The binder covered a largely hydrophobic surface of its target, the cyanophage baseplate Pam3 plug gp18 domain-containing protein from Barbavirus. The site took in the target's N-terminus, several strands and its C-terminal helix.

Target sequence: MAVYNIDVAGIDTAYETISVVLEAQSYEMTFQYNPRDESWYLYFGLPNLAPIFKTKITNGTDILRKYRAYEDVPKGSLFITDLQKVNGRMDRDGFSSGRFSLTYVDESSRLLIQEL

Starting minibinder, 93 residues: GKKKVEEFRVKAEDAPAAFAALSTQIAQEQGIPSLEQLLFSDKDGSVRKEKDKDGKVARLTFRMADYLVELEREPLDDDGIRNFRITVYDLNQ

In silico complex, binder last:
């Protein structure tokens, strides 16, 4: 079983790209804060290519669920977890303050656990 | 033997979300490193499934390094919200 906590504490700007390895494949995640709607957005894709998808970041939803059938999208689950369970604003400092955590559940673990 | 060291209840829409929240919470609160690197010892030998009276999987038990973790679906609460119970045992006792 592989559940990966992806280090996002270094995300302290309103636009930042990190590289991750999921399922033995490299991906890019770009985090963008939109002050107009006070929300974080995730752009997800392959390195050096246009993102496969863009989505608003919400607590506790599987980011990959709607996109799992697309080529080049990893087949696990990707979650942002509010460790303080605050039901408030998605603060610009939420990642750098350690309030938000990014977690990947690999495909084999997702398939096993979702039977529950 | 084994010794219960933690028990959590997690509100979540489904079991993968509950497990993701648990793994993050355990790492943060207990200082247990490497939850992200824990591996099943084998596909059938390290994960046990227990079914309820209707034949649905109601509990998963698996090993995470030197810990045994039980993930259990609870009935919906009075507000119709799904809770999962997660119990952690230390196997080094």
């Amino acid at each position: 079983m592989a559940v990966y906590n992806i280090d996002v504490a270094g995300i302290d700007t309103a636009y930042e790209t990190i590289s991750v390895v999921l399922e033995a494949q490299s991906y890019e995640m770009t985090f963008q804060y939109n002050p107009r709607d006070e929300s974080w957005y995730l752009y997800f894709g392959l390195p050096n290519l246009a993102p496969i998808f863009k989505t608003k970041i919400t607590n506790g939803t599987d980011i990959l669920r709607k996109y799992r059938a697309y080529e080049d999208v990893p087949k696990g689950s990707l979650f942002i977890t509010d460790l303080q369970k605050v039901n408030g604003r998605m603060d610009r400092d939420g990642f750098s303050s350690g309030r938000f955590s990014l977690t990947y559940v690999d495909e084999s673990s997702r398939l096993l656990i979702q039977e529950l | 033997g084994k010794k219960k060291v933690e028990e959590f209840r997690v509100k979540a829409e489904d079991a993968p979300a509950a497990f993701a929240a648990l793994s993050t919470q355990i790492a943060q609160e207990q200082g247990i490193p490497s939850l992200e690197q824990l591996l099943f010892s084998d596909k059938d030998g390290s994960v046990r499934k227990e079914k309820d009276k209707d034949g649905k999987v109601a509990r998963l038990t698996f090993r995470m390094a030197d810990y045994l973790v039980e993930l259990e679906r609870e009935p919906l609460d009075d507000d119709g919200i799904r809770n999962f119970r997660i119990t952690v045992y230390d196997l080094n006792q």

All structures and binding effects here were computed rather than measured, so they may be mistaken.

## Variant 1

Ala15→Glu + Phe19→Tyr: predicted binding deteriorated sharply versus the start, the initial working design. On binder helix 1, Ala15 had rested against target Ile113 and Leu116, and Phe19 against target Val3 and Ile113. The variant had no reliable pose. A charge and a hydroxyl probably suited this greasy patch poorly, though neither could be blamed alone.

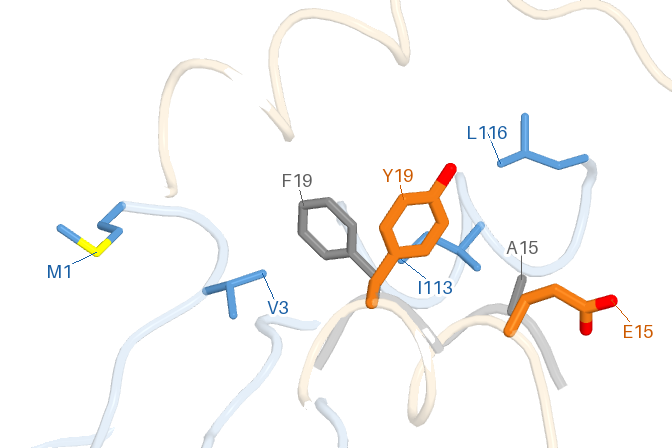
Ala15→Glu + Phe19→Tyr near target Met1, Val3, Ile113 and Leu116, with old side chains gray, new ones orange and target residues blue. Dashes in these pictures mark polar contacts in a single prediction; only those that persist from model to model count as bonds in the text.

## Variant 2

Lys11→Pro + Ser23→Leu likely made the binder neither tighter nor looser than the working design. Position 11, on strand 1, had no lasting target contact either way. Ser23, on helix 1, had only grazed target Val3, Asn5 and Thr103, and leucine found no steady partner. Neither swap was kept.

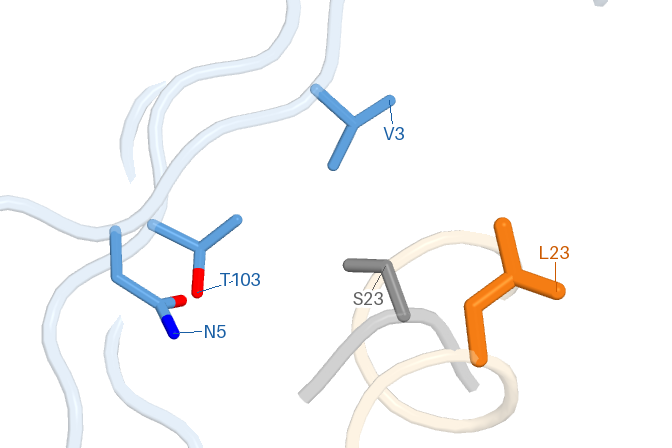
Ser23→Leu near target Val3, Asn5 and Thr103.

## Variant 3

Versus the working design, Glu72→Trp was predicted to bind worse. Glu72, on strand 4, had merely brushed target Leu116, yet the tryptophan variant could not be placed with confidence. So faint a contact did not explain the loss.

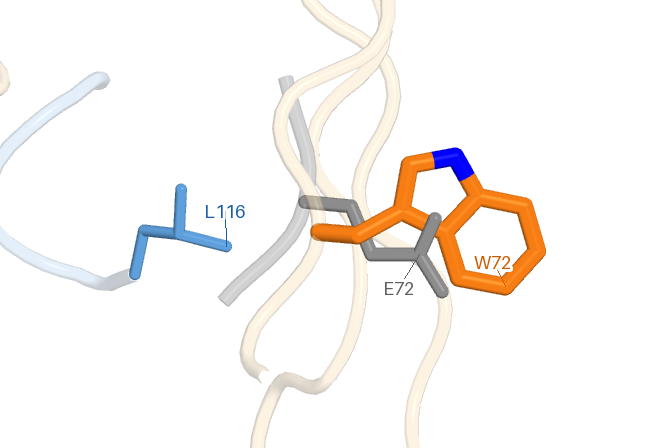
Glu72→Trp, laid onto the earlier pose, near target Leu116.

## Variant 4

Ala20→Ile + Phe40→Glu: modelled binding fell far below that of the working design. Ala20, on helix 1, had nestled against target Phe79 and Thr103, while loop residue Phe40 had covered target Met1. No dependable pose emerged. Branched isoleucine may have crowded a close fit, glutamate may have spoiled a nonpolar contact, or both.

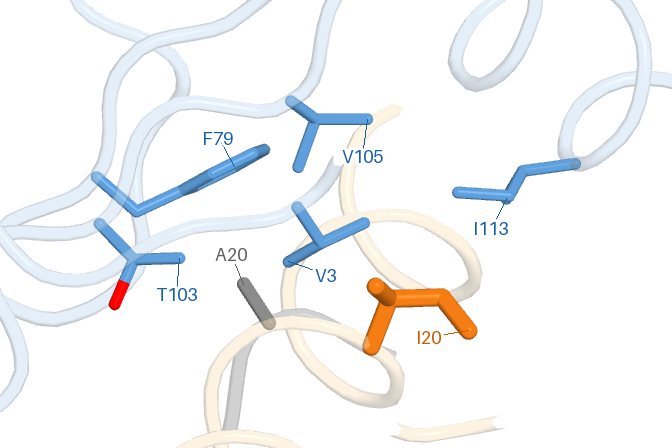
Ala20→Ile among target Val3, Phe79, Thr103, Val105 and Ile113.

## Variant 5

Gln28→Leu likely left affinity where the working design had it, and was not kept. Both side chains leaned from helix 1 onto target Leu83, suggesting that glutamine's carbon stem already supplied enough packing.

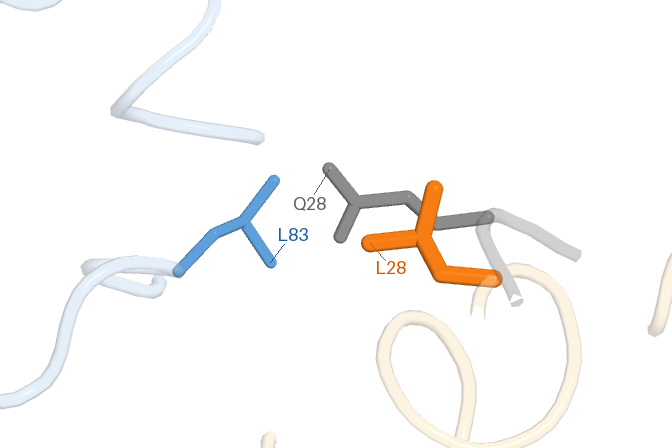
Gln28→Leu beside target Leu83.

## Variant 6

Against the working design, Phe19→Arg + Leu60→Phe was predicted to bind far worse. Phe19 had met target Val3 and Ile113, and Leu60, on strand 3, had fitted against target Leu112, Ile113 and Leu116. The new pose was uncertain. A buried charge or an oversized ring could each have disrupted this hydrophobic cluster.

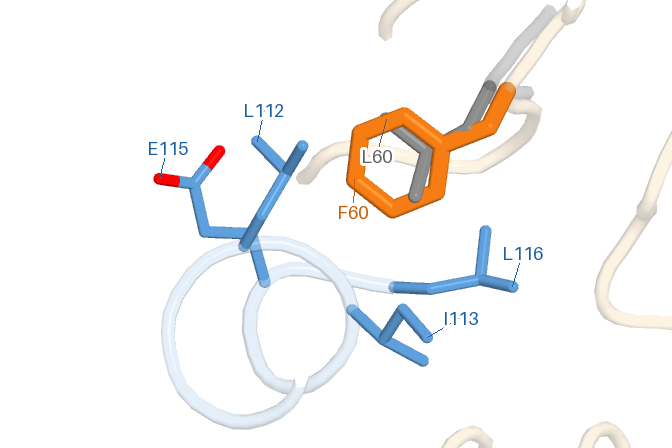
Leu60→Phe near target Leu112, Ile113, Glu115 and Leu116.

## Variant 7

Phe19→Leu + Glu36→Asp: predicted binding improved over the working design, and both swaps were carried forward. Leu19 held on to target Ile113 but let go of Val3. Loop residue Glu36 had only skimmed the target, whereas Asp36 packed against target Tyr4 and Asn5 and made a backbone-to-backbone hydrogen bond with Val3. Binder Leu60 lost target Leu112. The gain could have come from the trimmer hydrophobe, the closer loop or both.

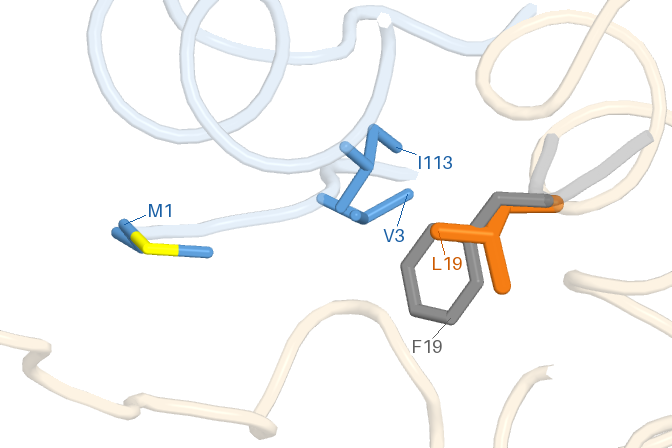
Phe19→Leu near target Met1, Val3 and Ile113.

## Variant 8

Pro16→Leu likely made a tighter binder than the working design, and was adopted. On helix 1, leucine kept proline's contacts with target Phe79, Ile113 and Gln114 and also reached Arg110, plausibly filling more of the space between the target's sheet and helix. The pose shifted: binder Thr24 gained a hydrogen bond to the backbone of target Asp82, and binder Ala20 traded target Thr103 for Gly60.

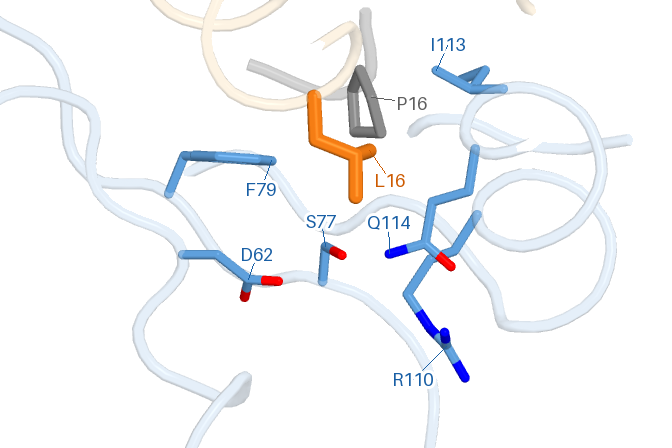
Pro16→Leu among target Phe79, Arg110, Ile113 and Gln114.

## Variant 9

Versus the working design, Ala15→Trp was expected to bind far worse. Alanine had touched target Ile113 and Leu116, but tryptophan retained only Leu116. The binder moved, and its Thr24 lost the bond to target Asp82. The bulky ring probably pushed helix 1 out of its seat.

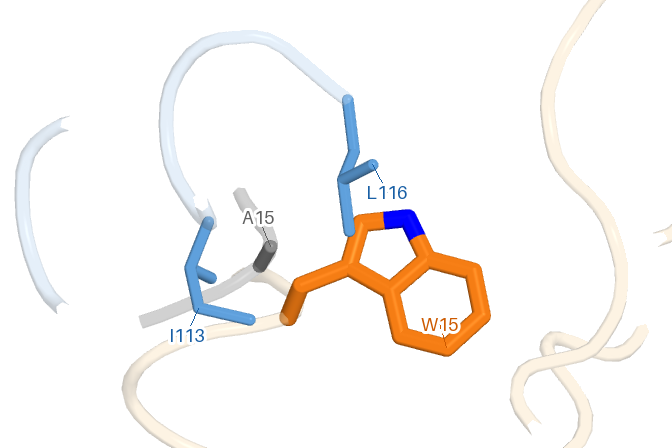
Ala15→Trp beside target Ile113 and Leu116.

## Variant 10

Arg59→Leu + Phe62→Met: computed binding deteriorated versus the working design. On strand 3, position 59 hardly reached target Leu116 with either residue. Phe62 had lain against target Met1, a contact that methionine did not sustain. Losing the ring was the likelier cause, but it was not tested alone.

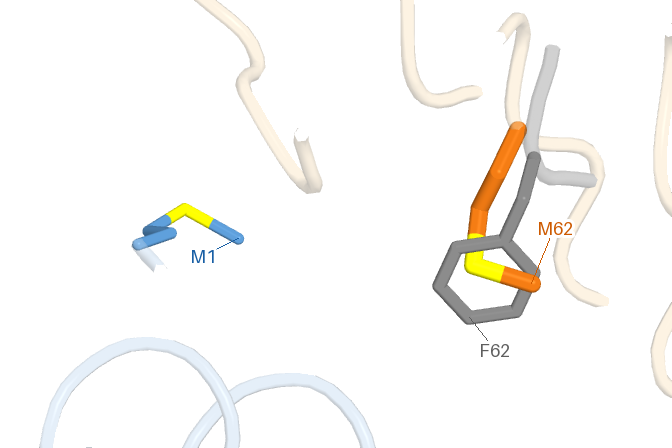
Phe62→Met near target Met1.

## Variant 11

Glu72→Lys likely loosened binding relative to the working design. Glutamate's glancing contact with target Leu116 disappeared, while binder Ala20 lost target Gly60 and binder Asp36 lost target Val3. As with tryptophan here, the direct contacts offered little explanation, so the effect may have been indirect.

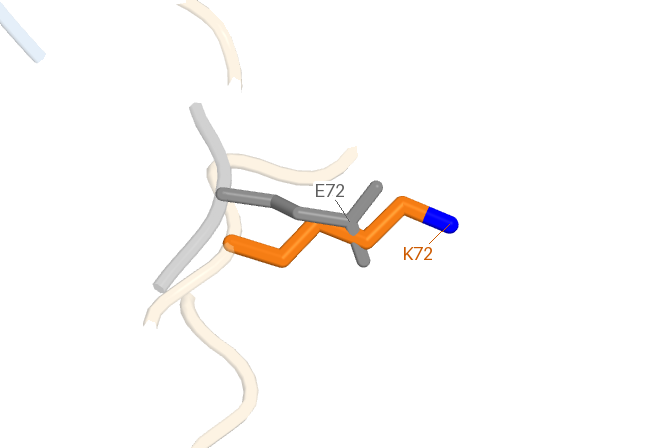
Glu72→Lys, with no target residue close enough to draw.

## Variant 12

Compared with the working design, Arg73→Lys was predicted to bind worse. Both residues reached from strand 4 to target Leu116, although binder Phe62 lost target Met1 in the variant. Since the charge was unchanged, arginine's length or broad, flat tip may have mattered.

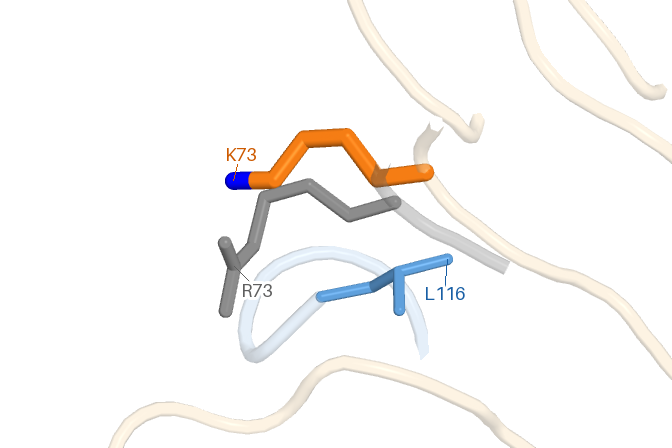
Arg73→Lys beside target Leu116.

## Variant 13

Phe84→Ile: modelled binding improved over the working design, and the swap was kept. This strand 5 position met target Leu116 before and after, but the pose shifted. Binder Ala17 regained target Phe79, binder Ala20 regained target Thr103, and binder Thr24 hydrogen-bonded to target Ser101, while binder Ala15 left target Ile113 and Leu116. The smaller side chain perhaps let helix 1 settle better onto the target's strands.

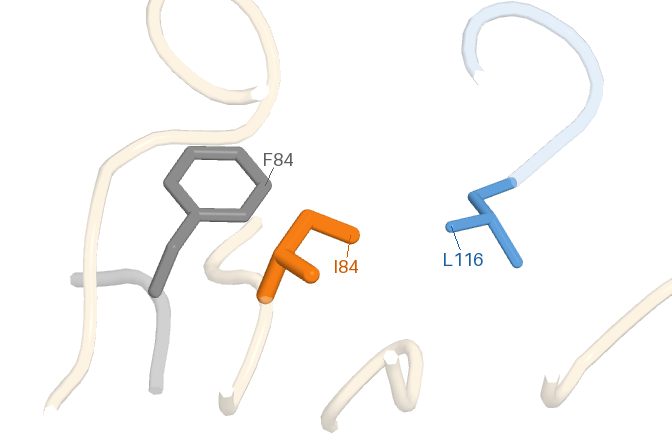
Phe84→Ile beside target Leu116.

## Variant 14

Asp36→Met likely made the working design neither tighter nor looser, and was set aside. By this stage Asp36 had no persistent target contact, and methionine only brushed target Tyr4 and Asn5, so little seemed to depend on this side chain.

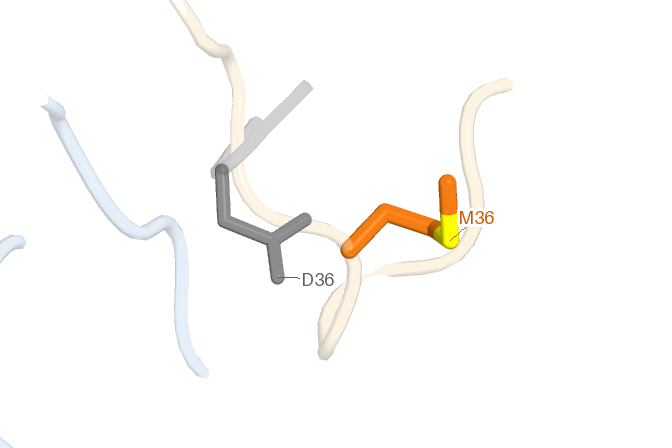
Asp36→Met, with the old binder laid onto the new pose and no target residue close enough to draw.

## Variant 15

Versus the working design, Ala17→Ser was predicted to bind about equally well. Serine, only a little larger, preserved this helix 1 contact with target Phe79. Binder Phe40 and Asp42 picked up contacts with target Met1 without evident benefit, and alanine stayed.

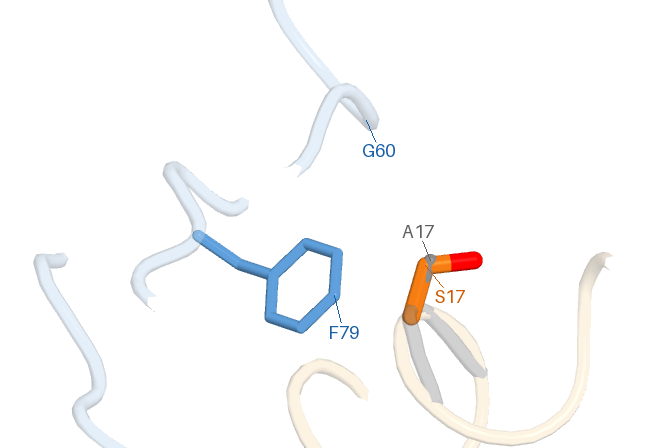
Ala17→Ser near target Gly60 and Phe79.

## Variant 16

Leu60→Val + Ile84→Met: predicted binding weakened against the working design. Val60 retained target Leu112 and Leu116 but no longer reached Ile113, which binder Leu19 also lost. Met84 still met target Leu116. Thinner packing around target Ile113 was a plausible cause, though the swaps were not separated.

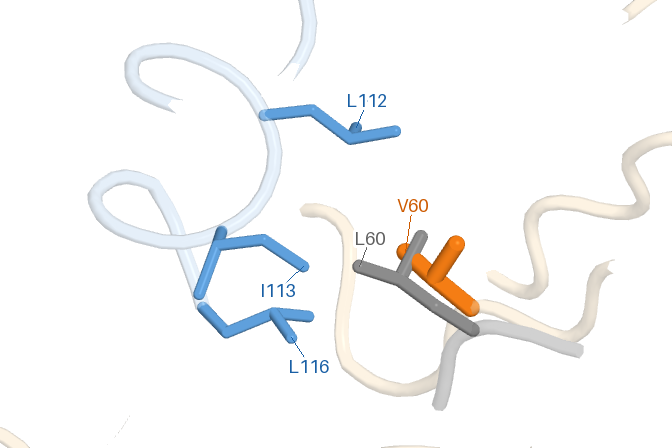
Leu60→Val near target Leu112, Ile113 and Leu116.

## Variant 17

Leu16→Ile likely left the binder about as tight as the working design. Isoleucine kept target Phe79, Arg110, Ile113 and Gln114 and added Val105, while binder Thr24 lost its hydrogen bond to target Ser101. Either isomer seemed to fill the space, and leucine remained.

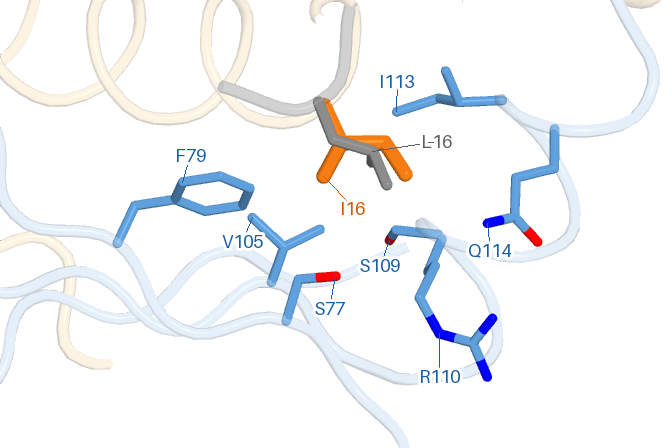
Leu16→Ile among target Phe79, Val105, Arg110, Ile113 and Gln114.

## Variant 18

Against the working design, Ala17→Met was expected to bind about as well, and was not adopted. Methionine kept target Phe79 and extended to Gly60. With alanine, serine and methionine faring alike, this position probably lay at a roomy edge.

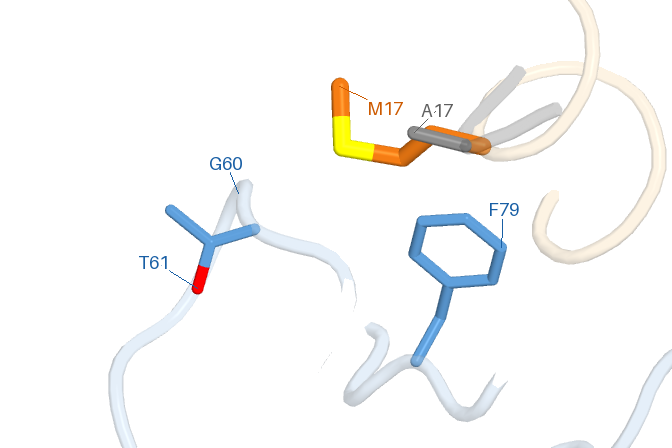
Ala17→Met near target Gly60, Thr61 and Phe79.

## What the predictions favored

The best design was variant 13, carrying Pro16→Leu + Phe19→Leu + Glu36→Asp + Phe84→Ile. It was predicted to bind far better than the start, with a confidently modelled interface.

Final sequence: GKKKVEEFRVKAEDALAALAALSTQIAQEQGIPSLDQLLFSDKDGSVRKEKDKDGKVARLTFRMADYLVELEREPLDDDGIRNIRITVYDLNQ

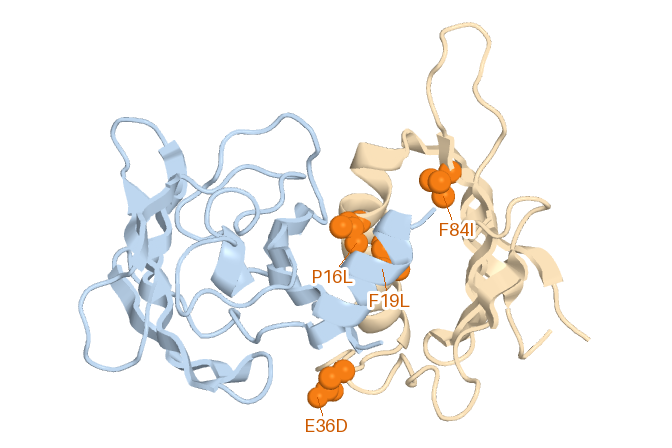
The final complex, with the target pale blue, the binder pale orange and side chains that differ from the start as orange spheres.

The predictions favored medium-sized aliphatic side chains around the target's Leu112, Ile113 and Leu116. On the binder, that meant leucine or isoleucine at 16, isoleucine over phenylalanine at 84, and leucines at 19, 60 and 71, although 19 and 60 were changed only in pairs and 71 never. Arginine was preferred to lysine at 73.

Across the target's strands, the best design set a small Ala20 against target Phe79 and Thr103, and a polar Thr24 in hydrogen bonds with target Ser101 and Thr103. Its aromatic Phe62 covered target Met1. Binder positions 17, 28 and 36 tolerated the swaps tried.

The predictions disfavored bulk at binder position 15 and both replacements of Glu72. On the weaker evidence of paired swaps, they also argued against adding charge to the hydrophobic face, enlarging Ala20, resizing Leu60 or removing the ring of Phe62.